# Substitutions in a minibinder against a Tessaracoccus DUF2017 family protein

The target is a DUF2017 family protein from Tessaracoccus.

Target sequence: MRPGDNEVVWEFDGSDGHASVMGALVVRHIEGLDDLLPEDYDDPMDQLAAEFADRPDELVEADPELARLFPPALEDEEQARQFRRDAITQQARDRIEAARMVLADVSMEDDAVVYVTMGRIDAWVKTMSAIRAQWNVDLTGSTDRLAEATRRDVANNPTAVAVCDWLGYLIEDALEARIMALRAGEL

Starting binder sequence: MKEKTREEIIEDAAKFLISLLERHGGFTEEDAEEMRKYAKEIAKTGLEDAEAIMALIDLLAEAMEKRR

A model of the two together, with the target as the first chain:
Amino acid sequence: MRPGDNEVVWEFDGSDGHASVMGALVVRHIEGLDDLLPEDYDDPMDQLAAEFADRPDELVEADPELARLFPPALEDEEQARQFRRDAITQQARDRIEAARMVLADVSMEDDAVVYVTMGRIDAWVKTMSAIRAQWNVDLTGSTDRLAEATRRDVANNPTAVAVCDWLGYLIEDALEARIMALRAGEL
Amino acid sequence: MKEKTREEIIEDAAKFLISLLERHGGFTEEDAEEMRKYAKEIAKTGLEDAEAIMALIDLLAEAMEKRR
């Protein structure tokens, strides 16, 4: 039997500043994604106009960290740009929603274990993976998702490497916990 | 159980970041003391907690670059 959405499947150690640092990284991530969304207006006609005038694809193309999260599509240039703009906006909203779940979880209890349910663990993995991917671009100067830190990158940017390694550990730990929970439910 | 102050929250974040960097080498006790000093100064600002913690991370990255 598959675990229910409210069943705890993973524990994140939020003690000794861990939750606060995770929360800060998540807030920064949300703020960066929020820049891709059209502004909110009270008048529905102004809101609609803002959404049609918005150019998140140009923001993504200008920022290698965002480009890593929103890879380009090909084919019909005119239709591809229209679909890409709509796709970027919707994907940013989806990532913000996932990130808000993570932020809510780390804000529940300060200096304590954070219990992550089956229904929320994918939001954690998605959010941590996105943050790590963006930080890896800064560290290596590459949007290639297969690029990894080298010995020189460690020497020049140890703070970024340390954060990326911590997120990498957490992602692997969460994925392992999810797999184990699914296997226990199947017999 | 007593609630944490803003200063305690930011200083605990700094302690965690220091522990991450000690694992990677090249991070001295002088660097750690400088980071703790920055945490105390940032805690006195009007920055939101998340913004303050990101400022610590940025300052730490700058300090490590200066050693190189």
């Amino acid at each position: 039997m598959r675990p229910g959405d409210n069943e705890v499947v993973w524990e994140f150690d939020g003690s000794d500043g861990h939750a606060s640092v995770m929360g800060a990284l998540v807030v920064r991530h949300i703020e960066g994604l929020d820049d891709l969304l059209p502004e909110d207006y009270d008048d529905p006609m102004d809101q609609l106009a803002a959404e049609f005038a918005d150019r998140p694809d140009e923001l993504v193309e200008a920022d290698p960290e965002l480009a890593r999260l929103f890879p380009p599509a090909l084919e019909d240039e005119e239709q591809a740009r229209q679909f890409r703009r709509d796709a970027i906006t919707q994907q940013a909203r989806d990532r913000i929603e996932a990130a808000r779940m993570v932020l809510a979880d780390v804000s529940m209890e300060d200096d304590a274990v954070v219990y992550v349910t089956m229904g929320r663990i994918d939001a954690w993995v998605k959010t941590m993976s996105a943050i790590r991917a963006q930080w890896n671009v800064d560290l290596t100067g590459s949007t290639d998702r297969l690029a990894e830190a080298t010995r020189r990158d460690v020497a020049n940017n140890p703070t970024a490497v340390a954060v990326c390694d911590w997120l990498g550990y957490l992602i692997e730990d969460a994925l392992e916990a999810r797999i184990m929970a699914l296997r226990a439910g199947e017999l | 159980m007593k609630e944490k102050t803003r200063e305690e929250i930011i200083e605990d974040a700094a302690k965690f970041l220091i522990s991450l960097l000690e694992r990677h080498g090249g991070f001295t006790e002088e660097d750690a003391e400088e980071m703790r000093k920055y945490a105390k100064e940032i805690a006195k600002t009007g920055l939101e907690d998340a913004e303050a913690i990101m400022a610590l991370i940025d300052l730490l990255a700058e300090a490590m670059e200066k050693r190189r």

All structures and binding effects described here are computed predictions, not measurements.

## 1. D58E/E65R

In binder helix 3, D58 grazes target R28, and E65 grazes target N156 and N157. Carrying D58E/E65R, the binder is predicted to bind more readily, and it becomes the template, the best design so far. E58 forms a salt bridge with R28, while R65 remains peripheral. Glutamate's longer reach is a plausible cause, although neither substitution is tested alone.

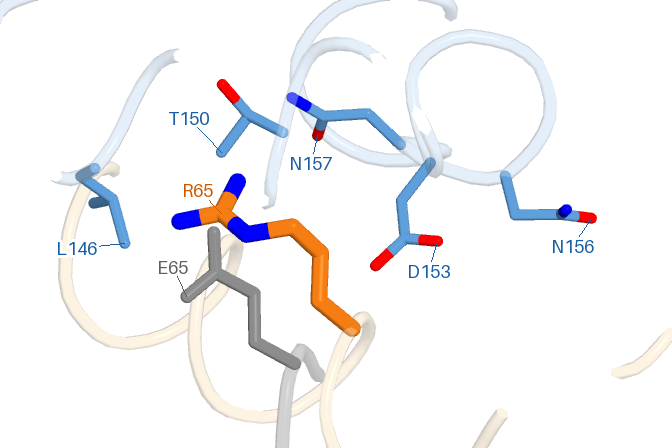
E65R near target N156 and N157, with the old side chain gray, the new one orange and target residues blue. Here and below, any dashes link polar atoms that lie close in one sampled model; a bond that most other predictions lack is treated as absent in the text.

## 2. L17K

Binder L17, in helix 1, rests against target V21. In predicted binding, L17K is far inferior to the template. No reliable bound arrangement emerges, probably because lysine brings a charge into a hydrophobic contact.

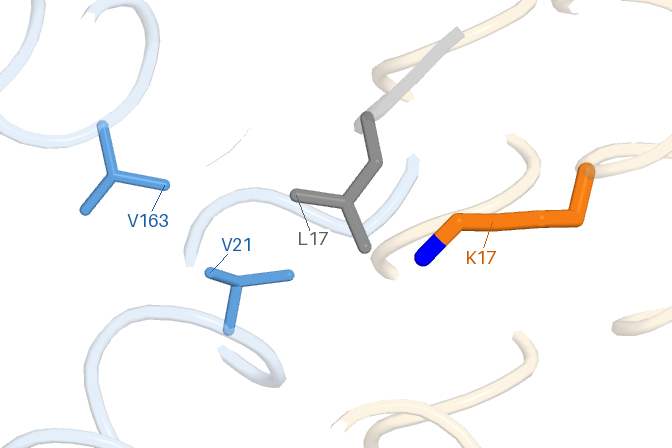
L17K laid onto the earlier design's pose, with target V21 and V163.

## 3. D12I/R68A

Binder D12, in helix 1, lies near the like-charged target D111, and the terminal R68 contacts target N156. With D12I/R68A installed, predicted binding is about equivalent, and the template stands. I12 meets target D16 and A68 still reaches N156, suggesting that neither original charge matters much.

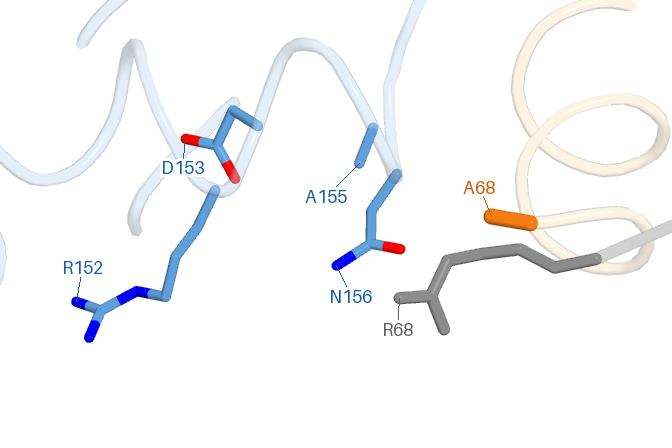
R68A near target A155 and N156.

## 4. D12E

D12E lengthens the binder acid that sits near target D111. Predicted binding stays about level, and the substitution is not kept. E12 brushes target D16 and G17, while binder R68 loses its contact with N156. Position 12 appears tolerant.

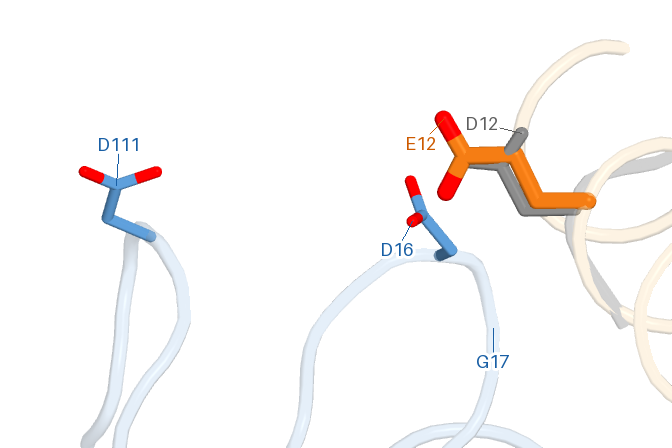
D12E with target D16, G17 and D111.

## 5. L21V/I53F

Binder L21, in helix 1, contacts target P158 and T159, and I53, in helix 3, covers target S20, V21 and A24. The L21V/I53F variant is predicted to bind far worse and yields no dependable pose. Valine may leave a gap, or phenylalanine may crowd the target helix; the two effects cannot be separated.

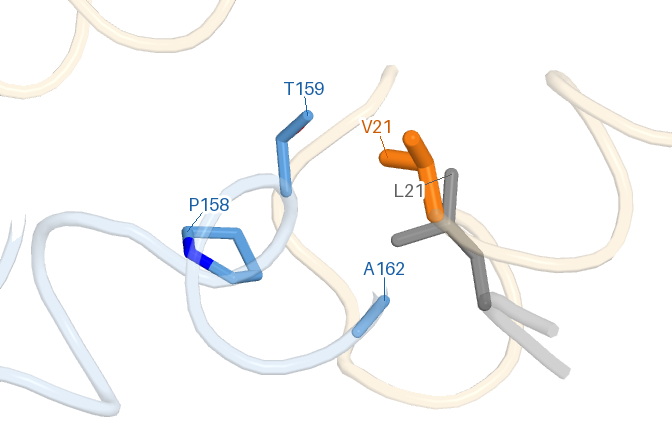
L21V with target P158, T159 and A162.

## 6. M1K/M54V/A61N/R65Y

Binder M1 has no stable target contact. In helix 3, M54 spans target A24, L25, R28 and W135, A61 meets T159, and R65 skims N156 and N157. Together, these substitutions push predicted binding downward and are discarded.

V54 retains only A24 and R28. N61 adds contact with N157 and a hydrogen bond to the T159 backbone, Y65 rests on N156, and K1 stays free. Losing methionine's hydrophobic reach may outweigh these additions, though the combination obscures the cause.

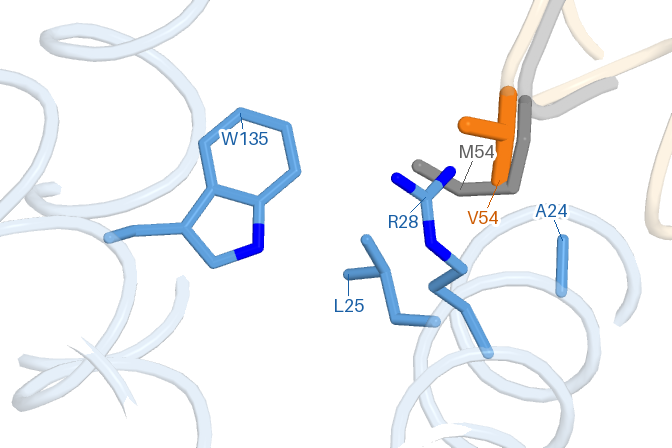
M54V with target A24, L25, R28 and W135.

## 7. L60I

Binder L60, in helix 3, makes only glancing contact with target T159. Bearing L60I, the binder is expected to bind more readily, and it becomes the template. I60 is equally marginal, and binder R68 loses contact with N156, so the contacts do not explain the gain.

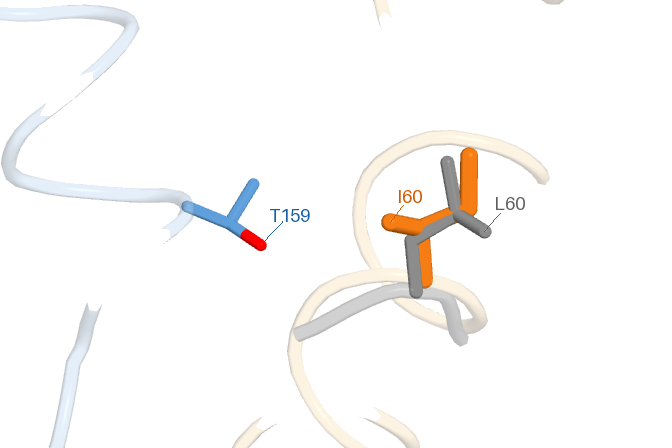
L60I beside target T159.

## 8. F16Y/I60Q

Binder F16, in helix 1, nestles among target G17, H18, V21 and W166, while I60 grazes T159. In modelled binding, F16Y/I60Q falls far below the template. Y16 keeps those neighbors and adds a hydrogen bond to W166, and Q60 remains marginal. Burying a hydroxyl may cost more than the bond returns, or glutamine may disturb the binder's own packing.

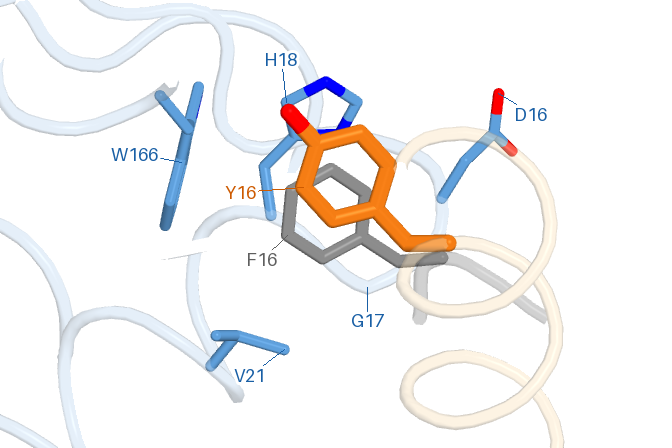
F16Y among target G17, H18, V21 and W166.

## 9. I53T/M54I/A61L/R68I

Binder I53 covers target S20, V21 and A24, and M54 contacts A24, L25 and R28. Binder A61 meets target T159, and R68 meets A155. With all four replaced, the binder is predicted to be far inferior, and the template stands.

T53 keeps only A24, I54 exchanges L25 for V27, and binder A50 loses A24. L61 additionally reaches W135 and A160, and I68 shifts to N156. Poorer coverage of the target helix bearing V21 and L25 is a likely, unisolated cause.

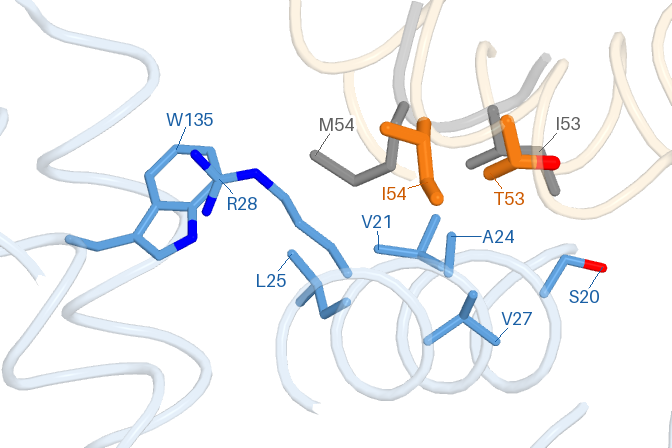
M54I and I53T with target S20, V21, A24, L25, V27 and R28.

## 10. I9A/D12N/H24M/I60L

In binder helix 1, I9 brushes target S20, D12 lies near D111, and H24 contacts V161 and A162 and hydrogen-bonds to D165. Binder I60 grazes target T159. When these substitutions are made, predicted binding drops sharply, and none is kept.

A9 loses contact, N12 and L60 are marginal, and binder A61 leaves T159. M24 touches P158, V161 and A162 but forfeits the hydrogen bond. That loss may contribute, as may undoing the favorable L60I.

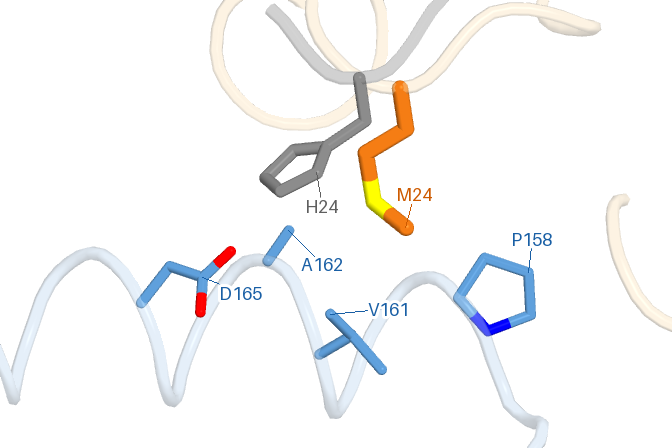
H24M with target P158, V161, A162 and D165.

## 11. R23G

Binder R23, in helix 1, makes no lasting target contact. The R23G variant is predicted to bind about as well and is not adopted. G23 is likewise uninvolved, so this side chain seems dispensable for binding.

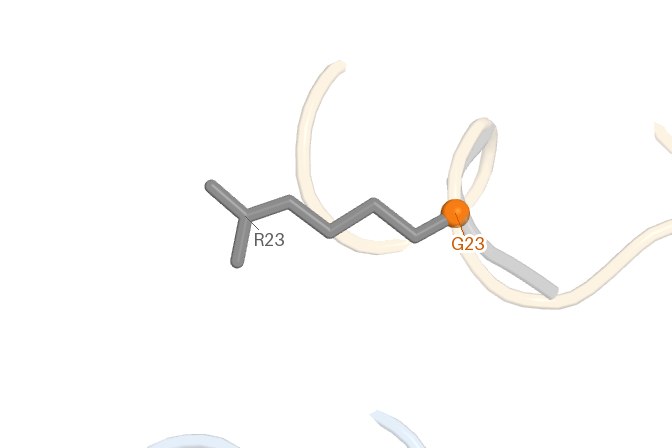
R23G, with no target residue close enough to draw.

## 12. E51D

Binder E51, in helix 3, has no persistent target partner. E51D moves predicted binding downward, leaving the template in place. D51 lies near target E31, so repulsion between the acids is a plausible reason; aspartate also favors helices less than glutamate does.

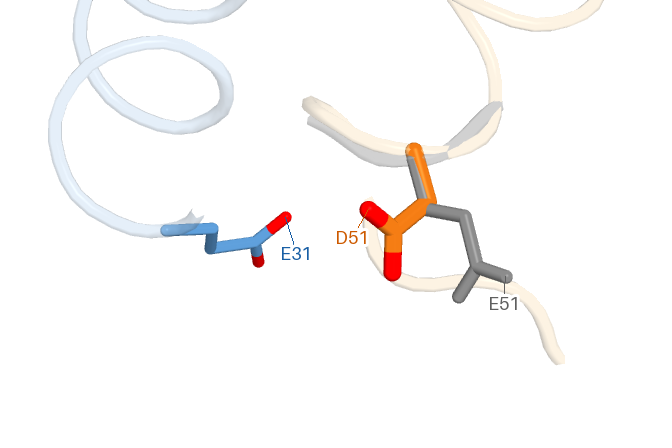
D51, introduced by E51D, near target E31.

## 13. K4R/I60L

Binder K4, in the N-terminal loop, forms a salt bridge with target D111, and I60 skims T159. Carrying K4R/I60L, the binder is predicted to bind much less readily and is set aside. R4 instead pairs with target D110 and hydrogen-bonds to S20, while L60 presses closer to T159. These contacts do not account for the decline, though the return to leucine may contribute.

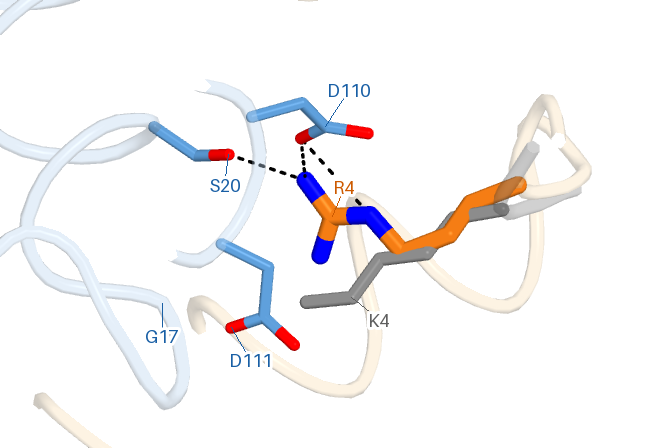
K4R with target S20, D110 and D111.

## 14. A13S

Binder A13, in helix 1, lightly touches target G17 and V21. In predicted binding, A13S is on par with the template, which is retained. S13 also brushes target S20, and is presumably small enough to fit much as alanine does.

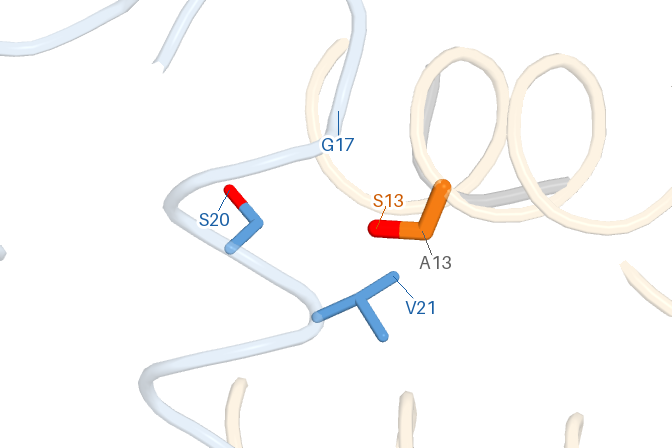
A13S with target G17, S20 and V21.

## 15. D12E/A13S/D49E/A63Y

Binder D12 lies near target D111, and A13 grazes G17 and V21. Binder D49 and A63, in helix 3, have no regular target contacts. With these substitutions installed, the binder is predicted to be superior, and it becomes the template.

E12 brushes target D16 and G17, S13 and E49 brush S20, and Y63 stays clear. Binder K4 loses its salt bridge with D111. D12E and A13S are each neutral alone, which points to D49E, A63Y or a joint effect, but the contacts offer no clear explanation.

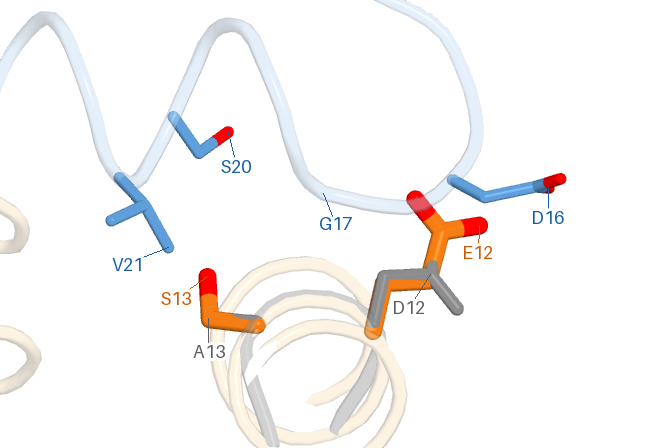
D12E and A13S with target D16, G17, S20 and V21.

## The final design and what the target favors

The best design is variant 15, which differs from the start by D12E/A13S/D49E/D58E/L60I/A63Y/E65R. It is predicted to bind far better, with a confidently modelled interface.

Final binder sequence: MKEKTREEIIEESAKFLISLLERHGGFTEEDAEEMRKYAKEIAKTGLEEAEAIMALIELIAEYMRKRR

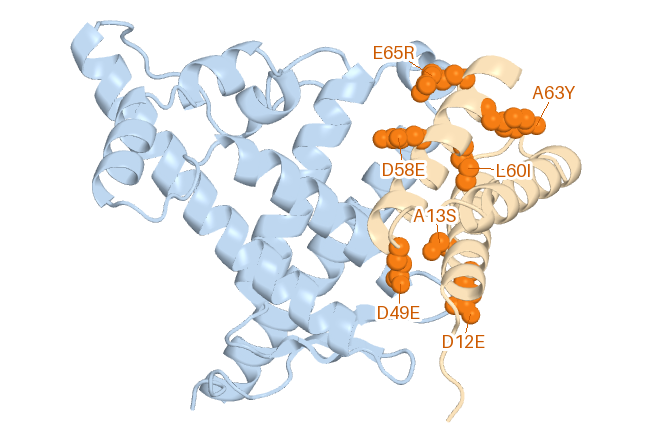
The final complex, with the target pale blue, the binder pale orange and side chains that differ from the start as orange spheres.

The predictions favor a largely hydrophobic face across binder helices 1 and 3. In helix 1, F16, L17 and L20 cover the target patch around V21 and W166, L21 meets P158 and T159, and H24 lies against V161 and A162, its hydrogen bond to D165 absent from the final model. In helix 3, small A50, branched I53 and long, flexible M54 follow the target helix from S20 to R28, while I57, A61 and M64 meet target W135, T159 and P158 respectively. At the edge, the favored design has glutamate at 58 to pair with target R28, and isoleucine rather than leucine at 60. Binder positions 12, 13, 23 and 68 appear tolerant of the substitutions tested in the neutral variants.

The clearest things to avoid are lysine at binder position 17 and aspartate at 51. Evidence from combined substitutions also counsels against tyrosine at 16, a shorter residue at 21, bulky or polar replacements at 53, and β-branched residues at 54. Added hydrogen bonds do not by themselves ensure stronger predicted binding, so the predictions favor preserving the hydrophobic face while adjusting its margins.